Interviewer: How does a small helical protein grip a surface that mixes exposed hydrophobic side chains with lysines and arginines?

Designer: It has to cover the greasy patches without leaving the charges stranded. Here that surface spans a helix and several strands of a DUF4258 domain-containing protein from unclassified Elusimicrobiota, and the partner is an 85-residue minibinder. All structures and effects of sequence changes are computed predictions, not measurements.

Interviewer: The target sequence is MVVTYTKHCEIRIKQRNLKKSYIEQTVLKPDKTIDSFGKRKLAQKKLFDKTLEVVFIQENNDFIIITAYWLTEVKE

The starting binder is NNNLSEAEKLKLISALFDYVMQQIEEYGDEMEGDPDFEQIVDAFDDIIKYVKQGNYDKALELFAQAFKALARLKKKAAIKRAAQQ

Predicted structure:
Amino acid sequence: MVVTYTKHCEIRIKQRNLKKSYIEQTVLKPDKTIDSFGKRKLAQKKLFDKTLEVVFIQENNDFIIITAYWLTEVKE
Amino acid sequence: NNNLSEAEKLKLISALFDYVMQQIEEYGDEMEGDPDFEQIVDAFDDIIKYVKQGNYDKALELFAQAFKALARLKKKAAIKRAAQQ
């Protein structure tokens, strides 16, 4: 199993002060997974008092992480 | 464009998203901080948001804006690369 971060995702991690461990927990043990456009999926997991949403592609046992952000309580 | 079905719009959005992602990979280390690059990066969250809402036309409008920024970025990157050689 390999988790790869796109350049876009690495930019967002830095800008949003996220941790890769949060992202990995979310894609490996999500509370909810939603199909999106193309090969993309959305994984959601409640962490602390917020929900993290991770946009990713899964190919075989590998994950390509495209972006991640905290959902606000109002959006969900 | 206005004649496309929702399924056709989603297929187009997926292809455009893949292309722009490749451009971010190409230029990211070199052009991080450039206003046009940051515009492209910022558009991605909005595109994903509009696709979640089913507003595919707005997502496509954002791609059009992102492509204009990409054209400017490529010109700046070419100048920068030539100066480094």
């Amino acid at each position: 199993m390999v988790v790869t971060y796109t350049k876009h995702c690495e930019i967002r991690i830095k800008q949003r002060n996220l941790k890769k461990s949060y992202i990995e927990q979310t894609v490996l043990k999500p509370d909810k997974t939603i199909d999106s456009f193309g090969k993309r999926k959305l994984a959601q997991k409640k962490l602390f008092d917020k929900t993290l949403e991770v946009v990713f592609i899964q190919e075989n046992n590998d994950f390509i992480i495209i972006t991640a952000y905290w959902l606000t309580e109002v959006k969900e | 464009n206005n004649n496309l079905s929702e399924a056709e719009k989603l297929k187009l959005i997926s292809a455009l998203f893949d292309y722009v992602m490749q451009q971010i990979e190409e230029y990211g280390d070199e052009m991080e901080g450039d206003p046009d690059f940051e515009q492209i990066v910022d558009a991605f969250d909005d595109i994903i948001k509009y696709v979640k809402q089913g507003n595919y036309d707005k997502a496509l409008e954002l791609f059009a804006q992102a492509f204009k920024a990409l054209a400017r970025l490529k010109k700046k990157a070419a100048i920068k690369r030539a100066a480094q050689q």

Each design is compared with the best design so far. Which way does binding move with the binder replacements G28D+D42Y+V51W?

Designer: Nowhere; predicted binding stays flat. Binder W51 adds contact with target S36 and D28 meets target K7, but Y42 trades a salt bridge to target R12 for simple contact. Gains and losses may cancel.

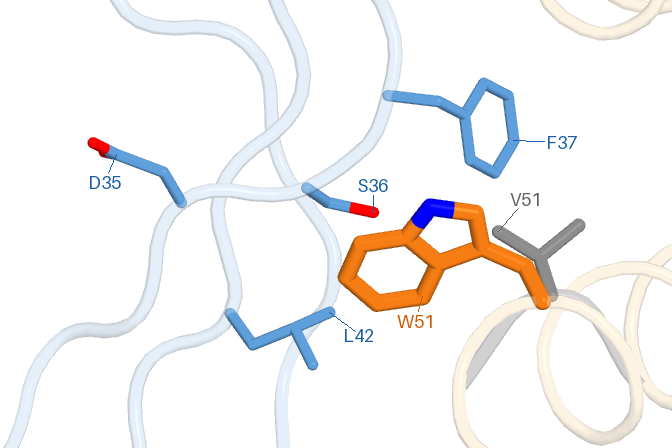
V51W near target S36 and F37, with the old side chain gray, the new one orange and target residues blue, as in every close-up. Each close-up shows one of several predicted models, with close polar atoms joined by dashes; a bond that most other predictions lack is treated as absent in the text.

Interviewer: Is L10Y+E32R+D42E a better binder?

Designer: No, it is predicted to be on par. Binder Y10 hydrogen-bonds to the backbone of target S36 and F37, and E42 keeps the bridge to target R12. Reversing the charge at binder position 32 forfeits the bridge to target K14.

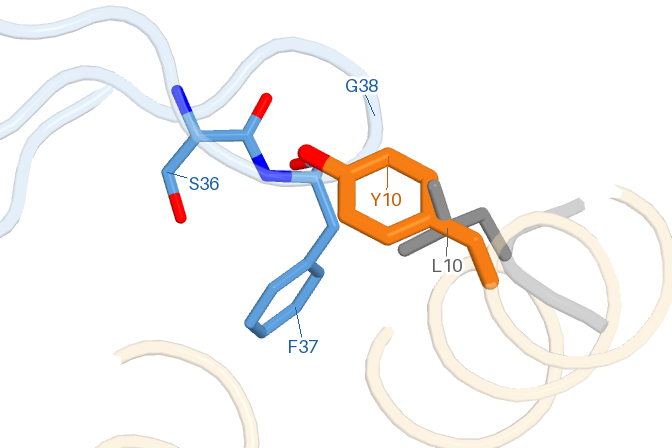
L10Y beside target S36, F37 and G38.

Interviewer: Would F17W+M21A be a stronger or weaker candidate?

Designer: Neither; it seems equivalent in the model. Binder W17 keeps target F37, R40 and I66 and also reaches H8, perhaps compensating for alanine giving up methionine's hold on target T6 and I66.

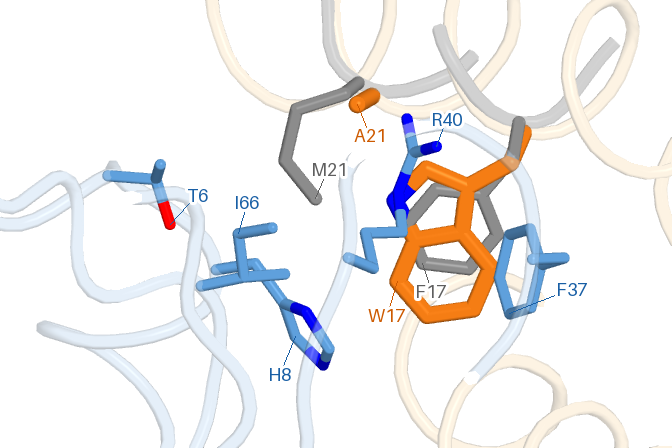
F17W+M21A with target T6, H8, F37, R40 and I66.

Interviewer: With E25W+F44Y+D45W, is binding tightened or loosened?

Designer: Loosened, by the look of the prediction. The binder's placement is too uncertain to read new contacts. Binder D45 had paired with target R12 and R16, which tryptophan cannot do, but any of these replacements could be responsible.

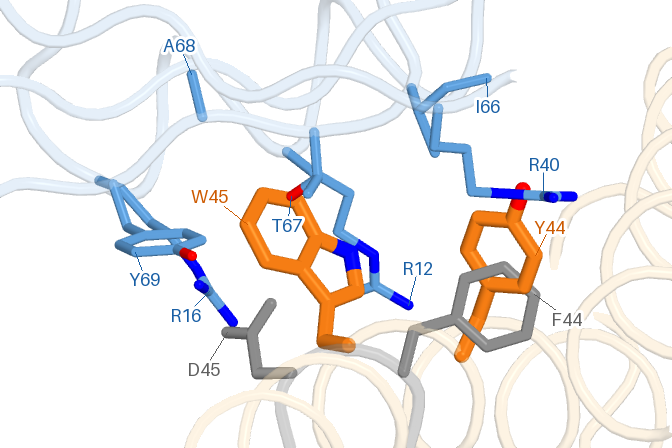
D45W+F44Y near target R12, R16, I66 and Y69.

Interviewer: Does M21L+G28Y+I48V leave binding intact?

Designer: Yes, essentially untouched in the model. Binder L21 still meets target T6 and I66, and V48 still meets target F37 and V55, as conservative hydrophobic swaps might. Binder Y28 lies against target K7 and I11 without evident benefit.

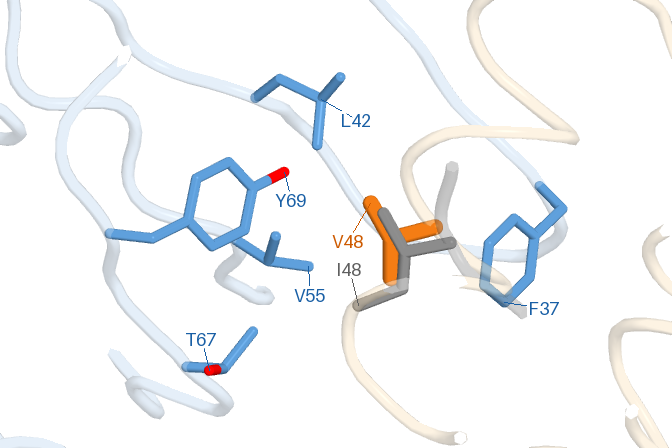
I48V beside target F37 and V55.

Interviewer: Where does L10D+D42G take binding?

Designer: Nowhere, according to the prediction. Binder D10 gains a hydrogen bond to target G38's backbone, while glycine abandons the bridge to target R12. That bridge looks dispensable.

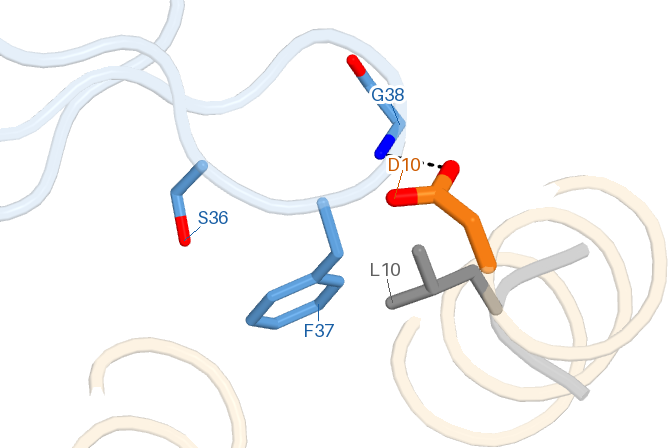
L10D near target F37 and G38.

Interviewer: Does D42N+K52M beat the best design so far?

Designer: No, they are predicted to be level. Binder N42 holds target R12 through a neutral hydrogen bond. Binder M52 loses the bridge to target E53 but keeps L42 and adds S36.

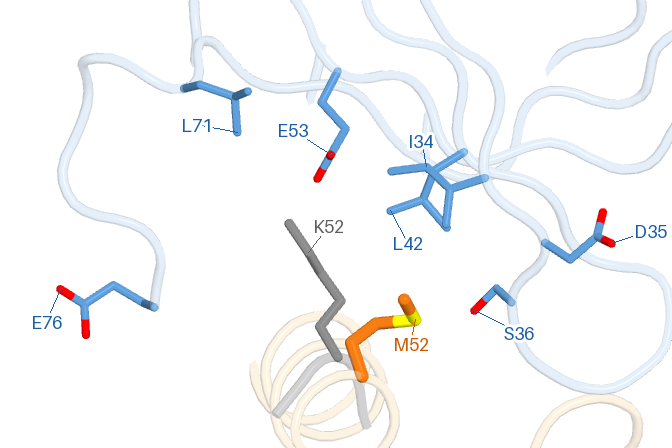
K52M with target S36, L42 and E53.

Interviewer: Is S14P+K52V stronger or weaker?

Designer: Neither, the model suggests. Proline in the binder's first helix swaps a hydrogen bond with target R40 for contact with G38. Binder V52 retains target L42, so charge at that position again seems optional.

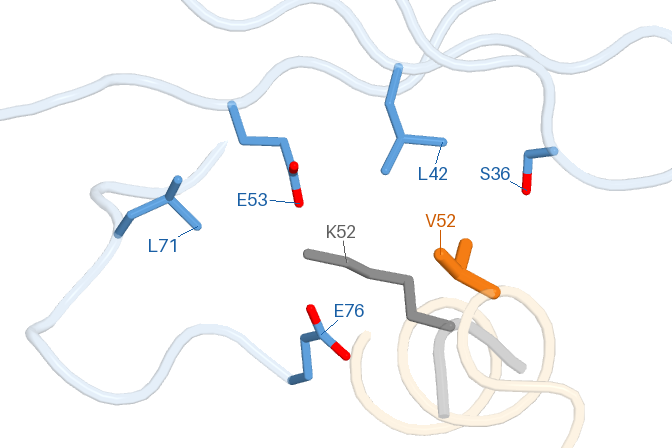
K52V with target L42 and E53.

Interviewer: Does E38Q+V41L tighten or loosen binding?

Designer: It tightens predicted binding greatly, and this becomes the best design so far. In the binder's second helix, Q38 hydrogen-bonds to target Q15, which glutamate only grazed. Binder L41 keeps valine's contacts with target H8, I11 and R12, and its extra length may fit better. Neither replacement can be credited alone.

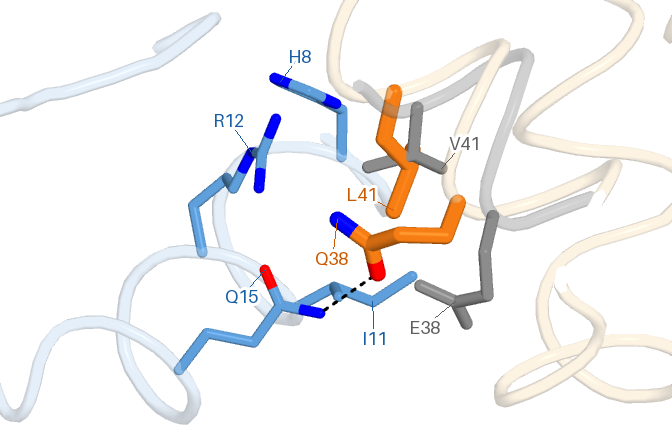
V41L+E38Q with target H8, I11, R12 and Q15.

Interviewer: Does binding survive M21Y+D42Y?

Designer: It is predicted to be impaired. Binder Y21 gains hydrogen bonds to target T6 and I66's backbone, but the binder's bridges to target R12 and K14 disappear, as does its backbone bond to R12. The bulky ring may shift the helices, though D42Y could contribute.

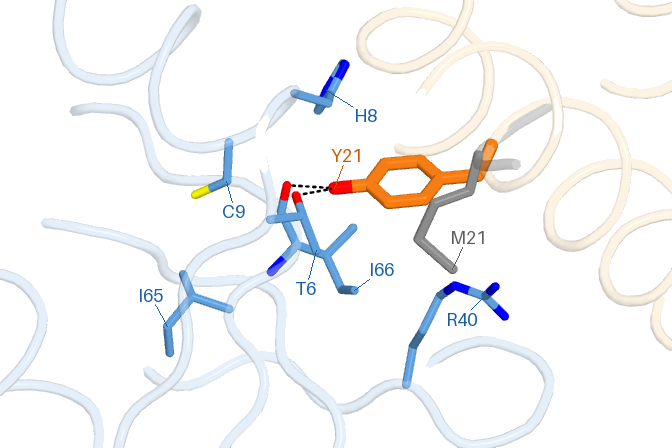
M21Y among target T6, H8 and I66.

Interviewer: Which way does binding go with E25I+D29K+I48M?

Designer: Sharply downward, in the prediction. Binder M48 keeps target F37 and V55, but positions 25 and 29 lose their hydrogen bond and salt bridge to target K7. Putting lysine opposite lysine plausibly adds repulsion.

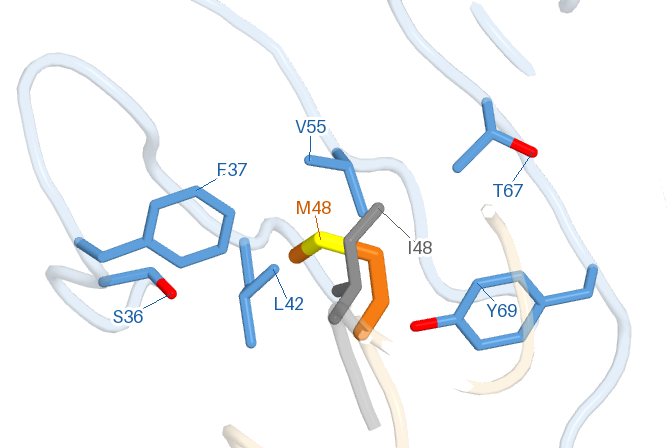
I48M near target F37 and V55.

Interviewer: Is E32D+Q38S+D45F an improvement?

Designer: No, it is predicted to be a poorer binder. The shorter binder residues D32 and S38 lose target K14 and Q15 respectively. Binder F45 touches target Y69 but surrenders aspartate's bridges to R12 and R16 and hydrogen bonds to H8 and T67, probably a costly exchange.

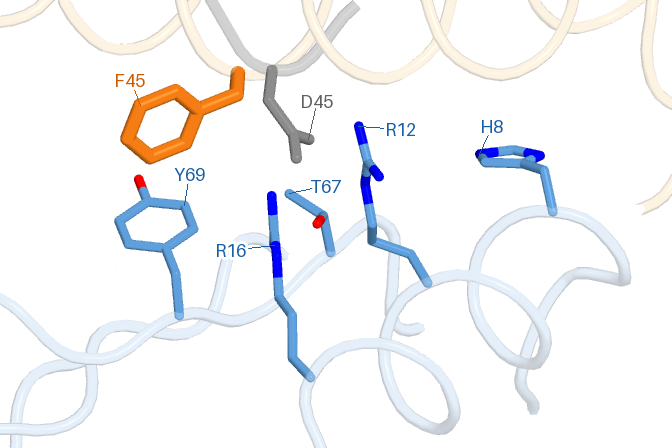
D45F with target H8, R12, R16, T67 and Y69.

Interviewer: Would S14D+F17R be stronger or weaker?

Designer: Much weaker, the model indicates, with no reliable arrangement to inspect. Binder S14 had hydrogen-bonded to target R40, and F17 had covered target F37, R40 and I66. Arginine may suit that greasy, positive spot badly, but this is conjecture.

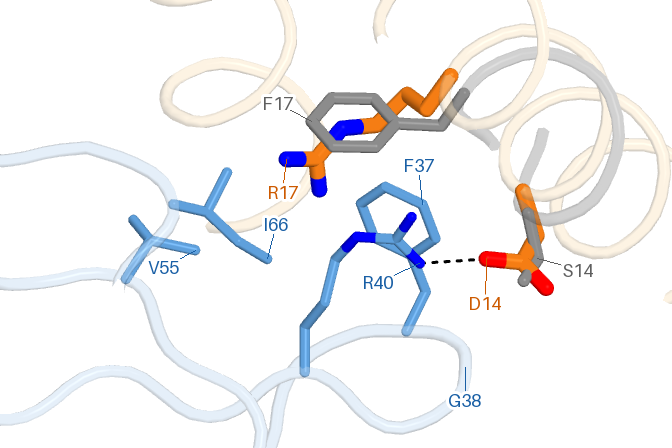
F17R+S14D near target F37, R40 and I66.

Interviewer: Is the grip tighter or looser with L10M+L41E?

Designer: Seemingly neither, as modelled. Binder M10 settles against target F37, while E41 keeps leucine's contacts and hydrogen-bonds to target H8. Position 41 evidently need not be hydrophobic. The binder's bond from Q38 to target Q15 also vanishes without net cost.

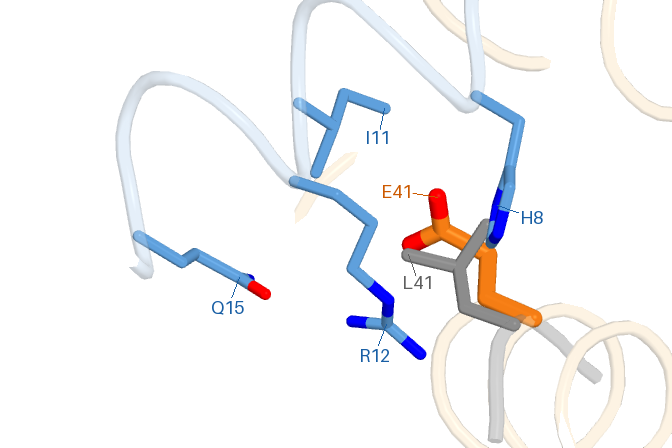
L41E with target H8, I11 and R12.

Interviewer: Does F17H+D18S+Q84N leave binding intact?

Designer: Yes, and predicted binding improves greatly, making this the best design so far. Binder H17 gives up target I66 but keeps a ring against F37 and R40, and now hydrogen-bonds to R40. Binder S18 replaces a bridge to that arginine with a hydrogen bond, while N84 has no steady contact. Neutral partners may suit target R40, though no replacement is isolated.

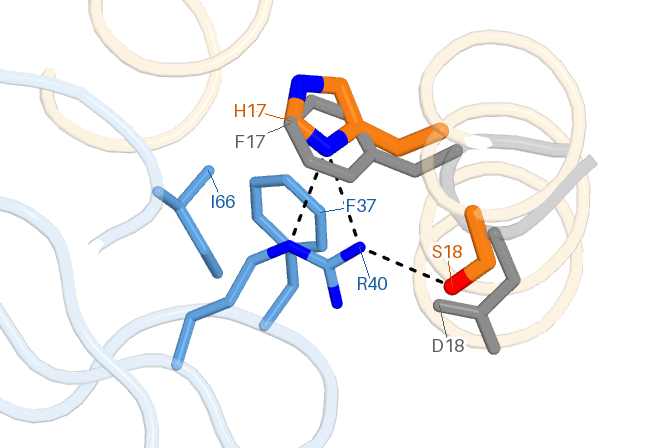
F17H+D18S with target F37, R40 and I66.

Interviewer: In which direction does I13L+D29G+F44Y move binding?

Designer: Steeply downward, by prediction. Binder L13 draws back from target F37, and G29 loses the bridge to target K7. Binder Y44 keeps target H8 and I66, although its hydroxyl might be unwelcome there. Blame cannot be separated.

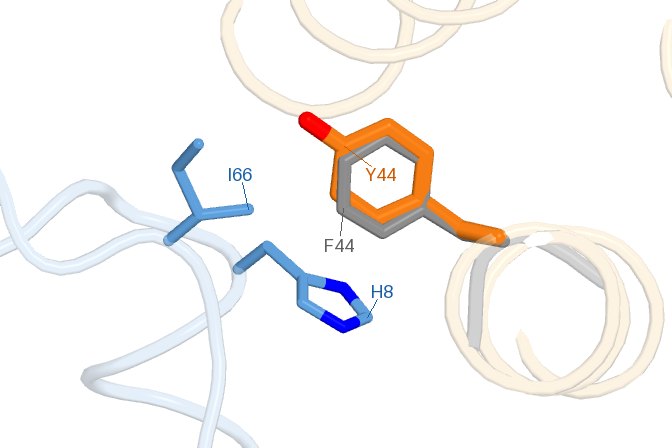
F44Y beside target H8 and I66.

Interviewer: Is M21L+Q39I better than the best design so far?

Designer: No, they are expected to be on par. Binder position 21 shifts its contact from target I66 to T6, and position 39 stays clear of the target before and after.

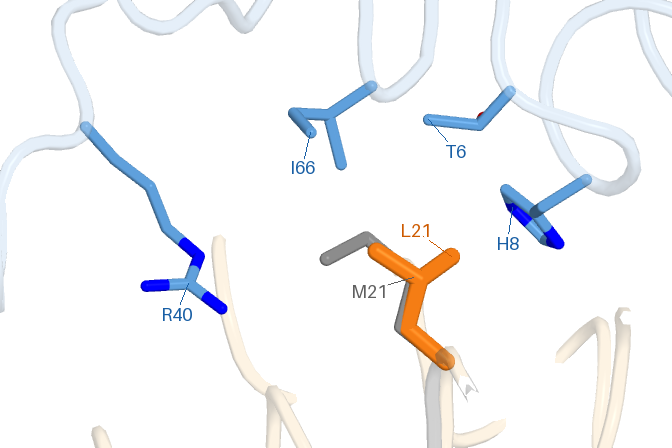
M21L near target T6 and I66.

Interviewer: Does H17E+F37Y make a stronger or weaker candidate?

Designer: Far weaker, in the model. Binder E17 forms a salt bridge with target R40, but S18 loses its bond there. Binder Y37 still touches target I11. The contacts don't readily explain so large a drop.

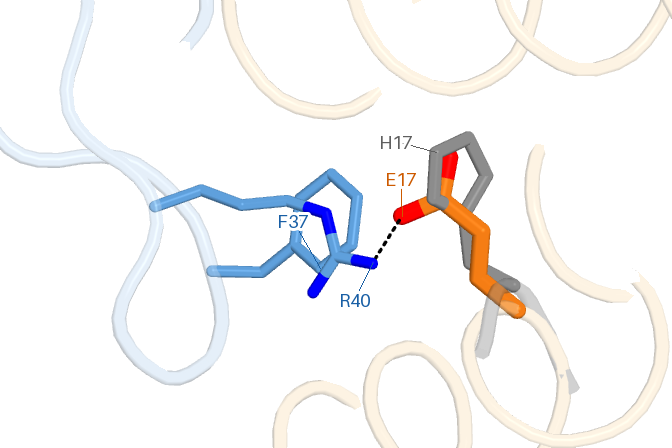
H17E with target F37 and R40.

Interviewer: With H17F+F37L+Q38E, is binding tightened or loosened?

Designer: Greatly loosened, as predicted. Binder F17 regains target I66 but cannot hydrogen-bond to R40, and L37 nearly loses target I11. Binder E38 bridges to target R12 and keeps Q15. The design undoes part of both earlier gains, so leucine cannot be singled out.

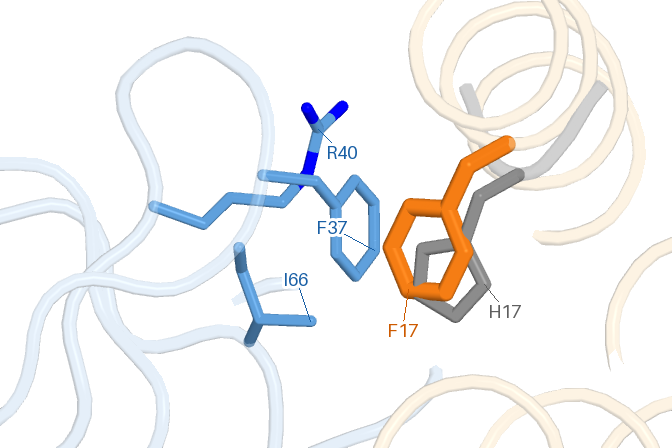
H17F with target F37, R40 and I66.

Interviewer: Which design comes out best overall?

Designer: The one carrying F17H+D18S+E38Q+V41L+Q84N, which has a confidently modelled interface and far better predicted binding than the start.

Its sequence is NNNLSEAEKLKLISALHSYVMQQIEEYGDEMEGDPDFQQILDAFDDIIKYVKQGNYDKALELFAQAFKALARLKKKAAIKRAANQ

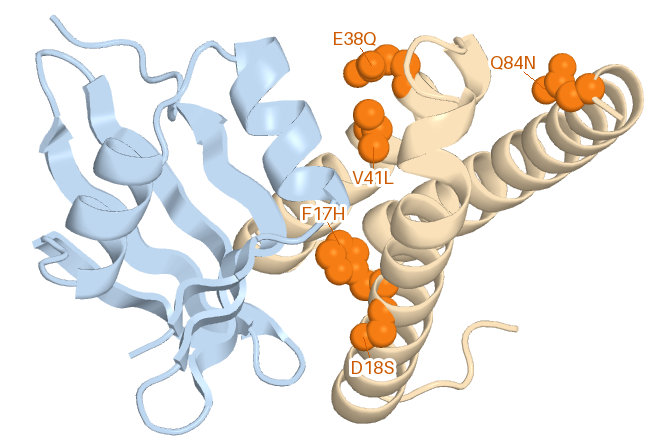
The final complex, with the target pale blue, the binder pale orange and side chains that differ from the start as orange spheres.

Interviewer: What does this target want from a binder?

Designer: The predictions favor hydrophobic cover with well-placed polar partners. Binder I13, I48 and V51 surround target F37, binder F37 covers target I11, and binder F44 meets target H8 and I66. Binder H17 and S18 offer target R40 a ring and neutral hydrogen bonds. Binder Q38 and L41 are favored together along the target helix, though glutamate also seems acceptable at 41.

They also favor keeping binder E25 and D29 at target K7, and D45 between target R12 and R16. Binder positions 10, 42 and 52 look permissive. The predictions argue against removing those key acids, putting a charged residue at 17 or tyrosine at 21, and altering binder F37 or F44, although each warning comes from combined replacements. Extra contacts alone are no guarantee of better predicted binding.